# Designing a minibinder against ribosomal silencing factor RsfS

The target is RsfS from Planctomycetaceae, a member of a protein family that keeps ribosomal subunits from joining. Its binding site spans strands bearing W101, loops and a short helical stretch.

Target sequence: MTNATQTRVSKTDGQVTAIRSEAVVQRALENACRIANVCDEYRGLDTVVLDLTQVTPLFDYFVVTTGKSRRQLHAIADHSDDAMRDVGSQRRSTSGYETEWVCQDYGDVVLHVFSPDARNLYDLENLWADAPRVDWQAAVNNA

The starting 71-residue minibinder: MSARKILKKLEELAEEIEKNLKSSEAEKKFRFLEEQLRLTKDLVDDKEWKEIYDKLSFRIDRIKERLEELQ

Folding the sequences together gives this model.
Amino acid sequence: MTNATQTRVSKTDGQVTAIRSEAVVQRALENACRIANVCDEYRGLDTVVLDLTQVTPLFDYFVVTTGKSRRQLHAIADHSDDAMRDVGSQRRSTSGYETEWVCQDYGDVVLHVFSPDARNLYDLENLWADAPRVDWQAAVNNA
Amino acid sequence: MSARKILKKLEELAEEIEKNLKSSEAEKKFRFLEEQLRLTKDLVDDKEWKEIYDKLSFRIDRIKERLEELQ
């Protein structure tokens, strides 16, 4: 449940800026780190959390990881969904479950699970190069 | 950085795909472009951003048609 103070939306010169509440952003960060921990538990490689909240008020976090087999891609996606369901976060969609790039969307957090070849081909991290990285291992270790 | 910057990068990816439609990787890159655009769907409450989004969406539909013609 989010009870944080919502920042007032202001209108200037035909542009509306929507700012998420601090509690909503904090919960999205916690969920991104939760998914990153699942990626690590299931031996995902090169797991990265991209902080899109500093880029736009409408983007949240991407979690990016690499699996070496179809079975590993599925395990990471399925167990991430279990972990998110346990904290009440509903999956909006999954695309590419039977491909080398699984994209699992929770609204505030999106999980990207790539094969090694797909990760190099799509270069998602370069598309979002301006997004800061989250030190998700520090957050998990202190939990 | 603004949504405009990301939409511009997606337009550049669309152009890359259009220039390389016969590449063995074109359909995979196209799926990536489609999915990135879908993820931005809900950010377009602003009229200016909606126009950019609609233009890119139309461009994507045309790329799809061209890829299907190459089958």

Two binder helices face the site. The first meets target L127 and W128, while the second runs from L121 and Y122 across W101 to L58 and F59. Below, residues numbered up to 45 are the binder's, and higher numbers are the target's. All structures and outcomes come from computer prediction, so real binding may differ.

## The two helices across the site

Trial 1, K9F+K28W+L39T, is predicted to diminish binding sharply. Originally K9 touches target L127, K28 lies against L121 and Y122, and L39 meets D105 and V110. The variant has no reliable placement, so no single mutation can be blamed.

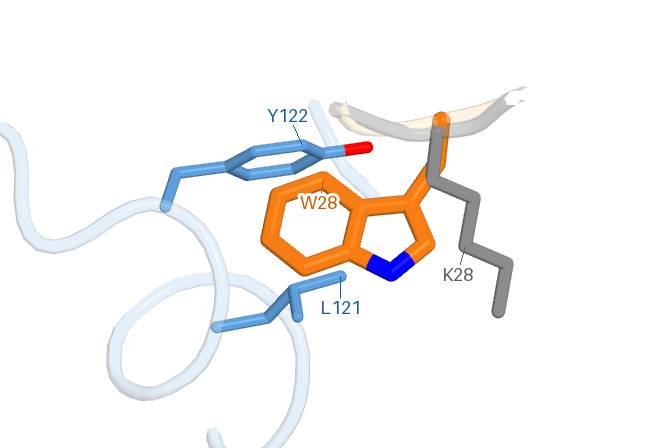
K28W on the earlier pose near L121 and Y122, with the old side chain gray, the new one orange and target residues blue. Each close-up shows one of several predicted models, with close polar atoms joined by dashes; a bond that most other predictions lack is treated as absent in the text.

Trial 2, K28F+K29L+L39Y, is also a far poorer predicted binder. Two lysines beside target L121 turn hydrophobic, and position 39 gains a ring. Such side chains can bury more surface, but here no convincing complex forms.

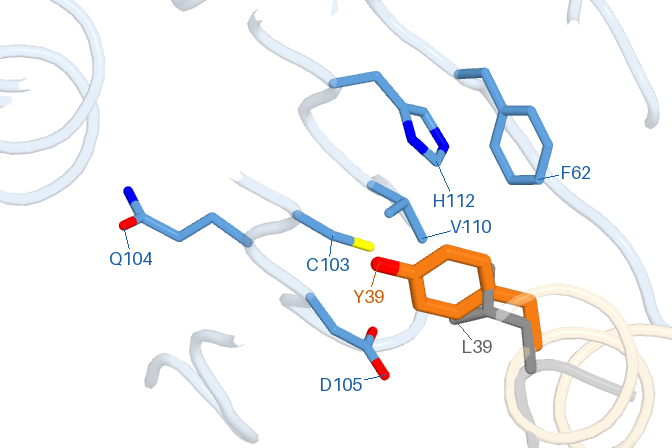
L39Y on the earlier pose, near target C103, D105 and V110.

With I6K alone in trial 3, the modelled interaction gets much weaker. I6 rests on target W128, and lysine leaves the pose uncertain, perhaps because this arrangement relies on that nonpolar contact.

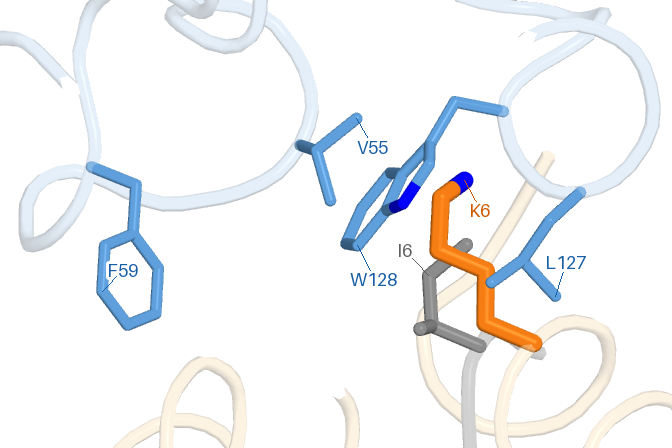
I6K with target L127 and W128.

Trial 4, K9R+L10A+R31M+L39V, is predicted to bind far more weakly, with no dependable pose. Methionine cannot reproduce R31's hydrogen bonds to target S95 and the W101 backbone, and L10 and L39 both shrink. Any of these losses could matter.

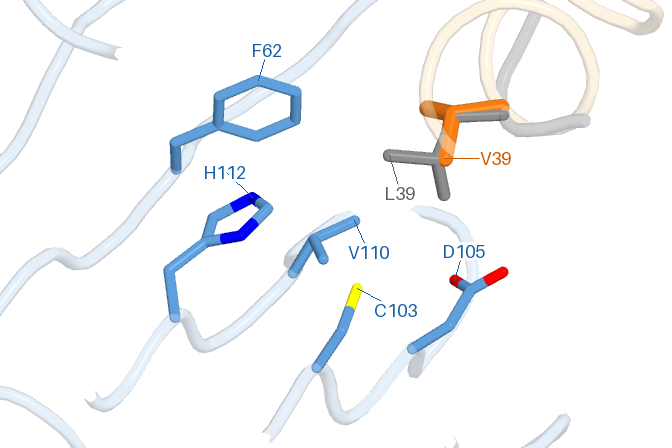
L39V on the earlier pose, near target D105 and V110.

Trial 5, I6K+K28E+L39W, is a better predicted binder and becomes the best design so far. The pose shifts. Where L39 touched target D105 and V110, W39 nestles among L58, F59, F62, C103, H112 and W128, a largely hydrophobic pocket suited to a broad ring. E28 hydrogen-bonds to Y122 and the E100 backbone. K6 keeps the W128 contact, adds L127 and forms a salt bridge with D130. Since I6K alone was harmful, its effect seems to depend on the accompanying mutations.

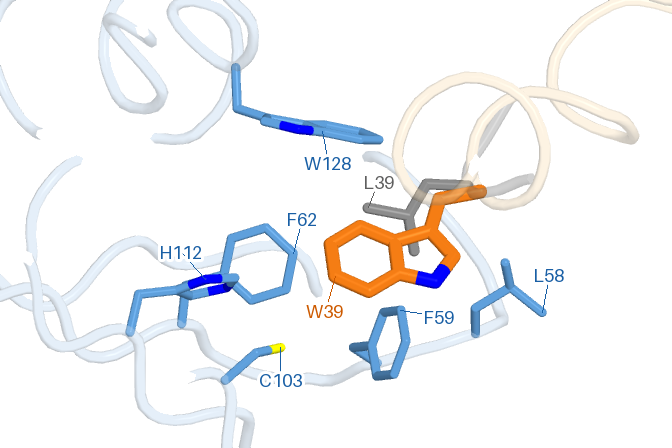
L39W, with the old binder on the new pose, among target L58, F59, F62, H112 and W128.

## The middle of helix 2 and its neighbours

K29R, in trial 6, is predicted to boost binding and is carried forward. Both residues lie against target L121 and Y122 and make a backbone hydrogen bond to Y122, so the contacts do not explain the gain.

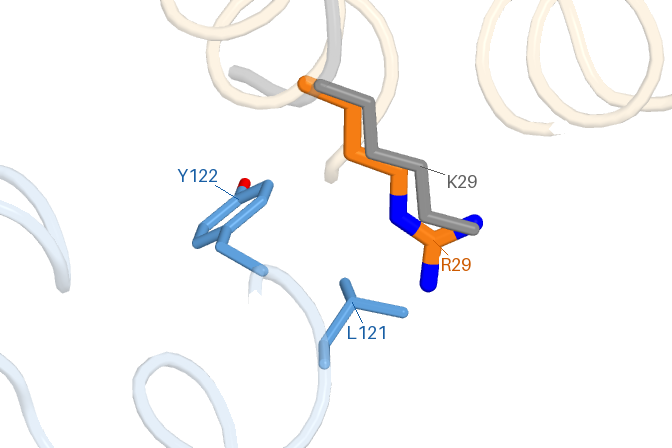
K29R beside target L121 and Y122.

Trial 7 combines M1F+R29I+W39I, and the modelled interaction weakens greatly, leaving no trustworthy pose. Isoleucine probably cannot fill W39's pocket, although M1, beside target N126 and L127, and R29 are replaced too.

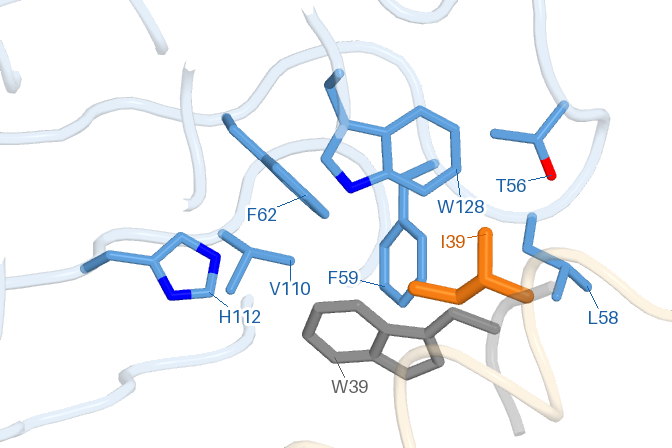
W39I among target L58, F59, F62 and W128.

In trial 8, K6Y+R29I+R31K+F32M makes a much poorer predicted binder that cannot be placed reliably. It removes the charge that pairs with target D130, the arginine bonding to S95, T99 and W101, and the ring lying among W101, Y122, L124 and L127. Their individual costs are unknown.

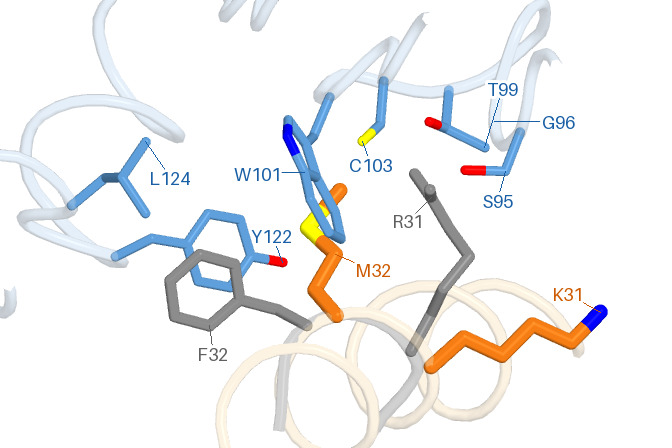
F32M and R31K on the earlier pose, near target S95, W101 and Y122.

Trial 9 tests R31L alone, which is predicted to diminish binding greatly. Leucine still touches target W101 but cannot hydrogen-bond to S95, T99 or the W101 backbone, a likely cause in this design. Elsewhere, M1 loses its contacts and S2 gains a bond to D130.

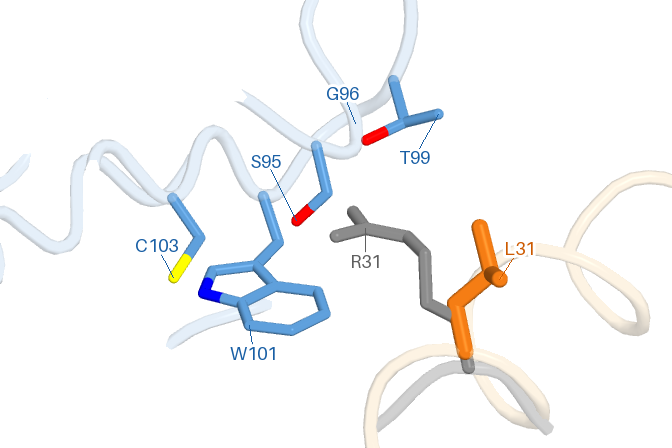
R31L near target S95, T99 and W101.

## The far end of helix 2

L43N, in trial 10, is predicted to bind much more weakly. L43 rests against target T56 and W128, whereas the asparagine variant has no settled pose. A small polar amide is probably a poor cover for that surface.

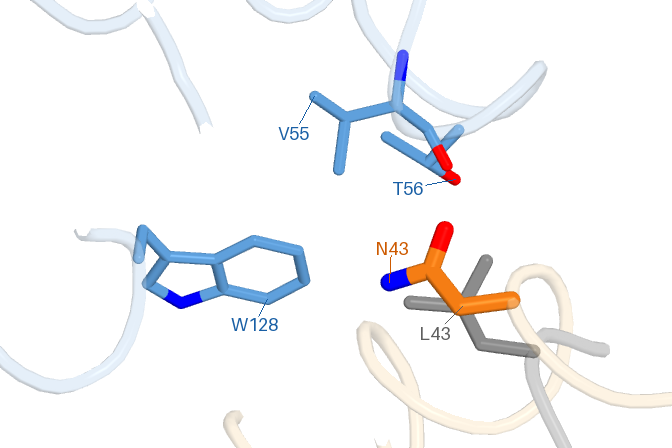
L43N on the earlier pose, near target T56 and W128.

With A3G+E35I+T40V+D45S in trial 11, the modelled interaction gets stronger, and all four mutations stay. I35 touches target W101 as E35 did, plausibly suiting the ring better because it is nonpolar. V40 only grazes W128, which T40 lay against, and positions 3 and 45 make no lasting contact before or after. E25 gains L121 and D42 gains L58, while M1's contacts fade and E28 loses its bond to E100. No mutation can take sole credit.

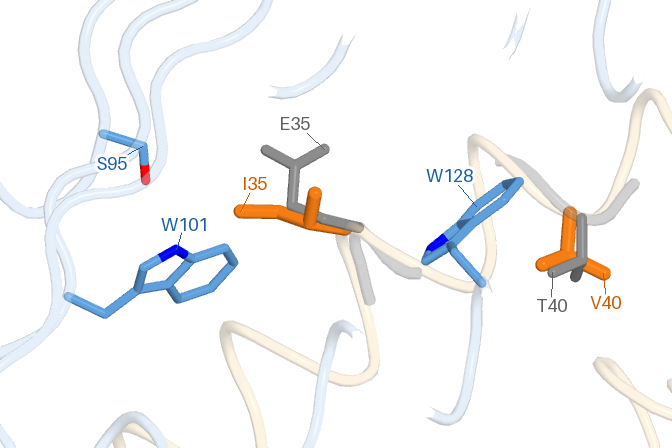
E35I and T40V with target S95, W101 and W128.

## Around target W101, Y122 and L127

Trial 12, L10M+R29F+F32D, is a far poorer predicted binder, without a credible pose. Aspartate puts a charge where F32 meets target W101, Y122 and L124, which is probably costly. The changes at L10, beside L127, and at R29 may contribute.

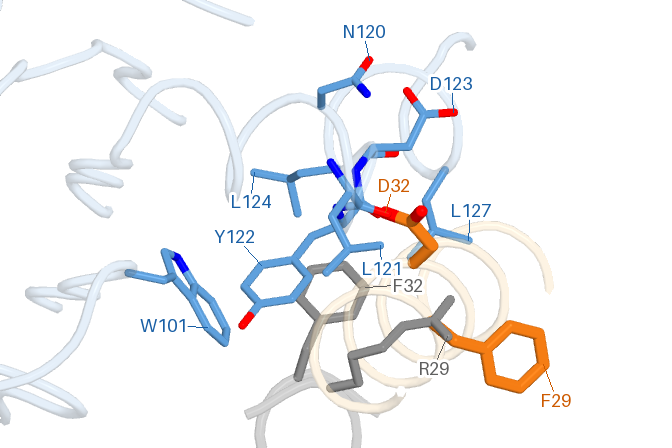
F32D and R29F on the earlier pose, near target W101, L121, Y122 and L124.

M1W+K6D+I35V, in trial 13, is predicted to cut binding severely, and the pose becomes uncertain. K6 bonds to the target's L127 backbone and pairs with D130, which aspartate could instead repel. The bulkier first residue and reduced cover for W101 remain possible causes.

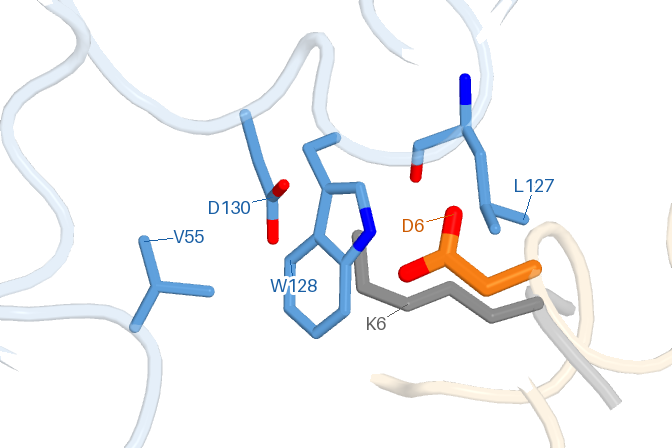
K6D on the earlier pose, near target L127, W128 and D130.

Trial 14, M1N+E28S+R31L, leaves predicted binding about the same and is not kept. L31 again loses arginine's hydrogen bonds, and N1 makes no steady contact where M1 made little. However, S28 keeps target T99 and adds a bond to Y122, while S2, K9 and R29 gain bonds to D130, N126 and Y122 respectively. These, or the mutations from trial 11, may explain why R31L is tolerated here.

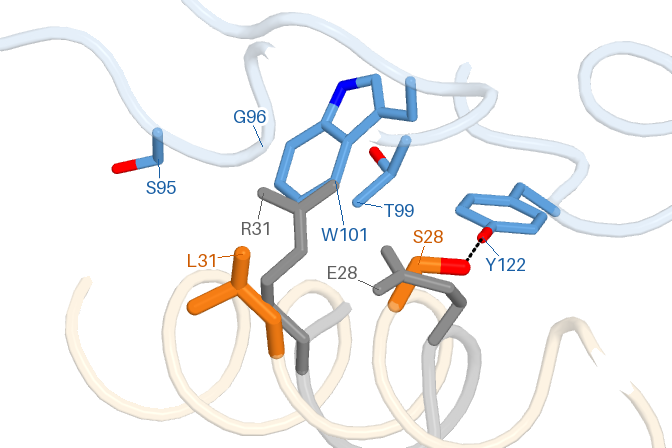
R31L and E28S near target S95, T99, W101 and Y122.

With F32L alone in trial 15, the modelled interaction gets far weaker and no reliable pose remains. Leucine is still hydrophobic, which suggests that the space among target W101, Y122 and L124 needs phenylalanine's size or flat ring.

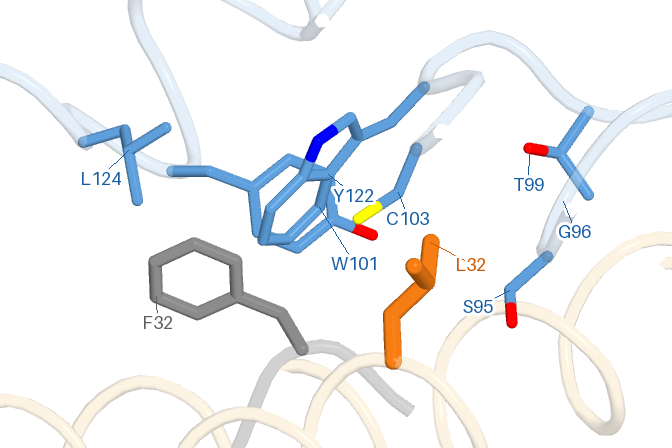
F32L among target W101, Y122 and L124.

Trial 16, K9F+E25F+E28D, is predicted to bind more tightly and becomes the best design so far. E25 touched only target L121, but F25 spreads across E100, D117, A118, L121 and Y122, likely burying more surface. E28 simply lay against T99, whereas the shorter D28 hydrogen-bonds to both T99 and Y122. F9 keeps the L127 contact with a more hydrophobic side chain. The gain belongs to the combination.

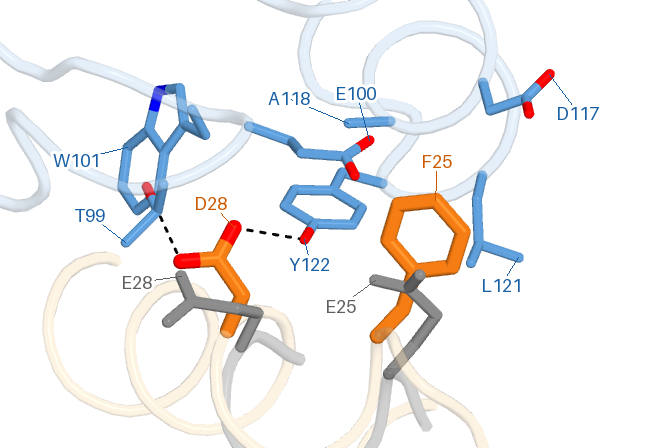
E25F and E28D near target T99, A118, L121 and Y122.

In trial 17, K5R+D28E+R29K is a poorer predicted binder. Position 5 has no steady contact either way, and K29 touches target L121 and Y122 as R29 did. E28 still meets T99 but loses both of aspartate's hydrogen bonds. That loss may matter, as may undoing trial 6.

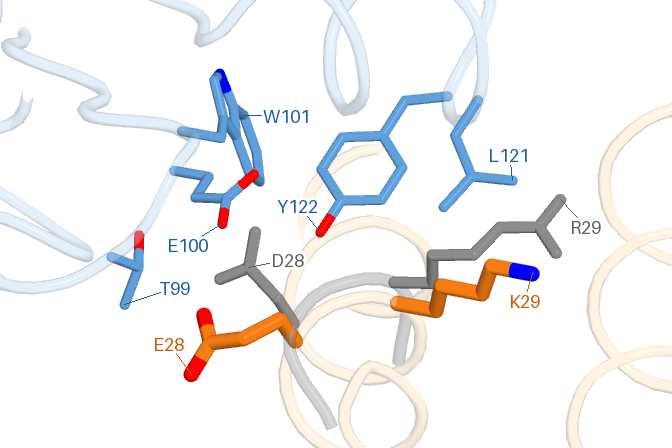
D28E and R29K near target T99, L121 and Y122.

## What the target wants from a binder

The best design overall comes from trial 16 and is a far better predicted binder than the start, with a confidently modelled interface. It carries A3G+I6K+K9F+E25F+K28D+K29R+E35I+L39W+T40V+D45S.

Final sequence: MSGRKKLKFLEELAEEIEKNLKSSFAEDRFRFLEIQLRWVKDLVSDKEWKEIYDKLSFRIDRIKERLEELQ

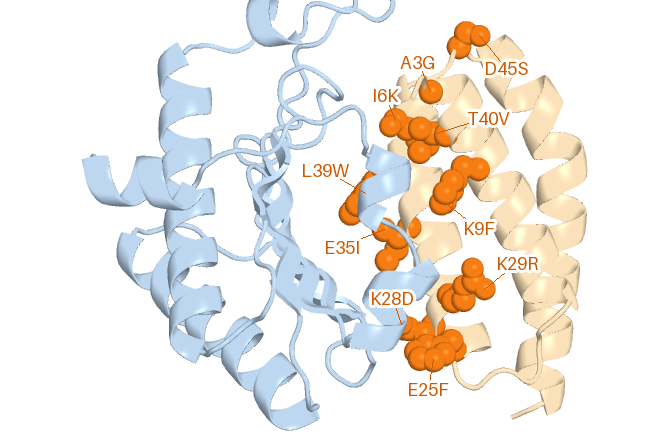
The final complex, with the target pale blue, the binder pale orange and side chains that differ from the start as orange spheres.

The predictions favor a hydrophobic face on helix 2: F25 over target L121 and Y122, F32 between W101 and Y122, I35 on W101, W39 in the pocket lined by F59, F62 and W128, and L43 against T56 and W128. Single mutations support F32 and L43, while the others arrive in combinations.

Around that face, they favor well-placed polar groups: D28 bonding to target T99 and Y122, R31 to S95, T99 and W101, and Q36 to W128, with arginine over lysine at 29. On helix 1, F9 covers L127 and K6 pairs with D130, though that lysine is favored only in the shifted pose.

The predictions argue against shrinking F32 or making L43 polar and, less directly, against a small residue at 39 or an acid at 6 or 32. Removing R31's hydrogen bonds is risky, being tolerated only in a design that gains others.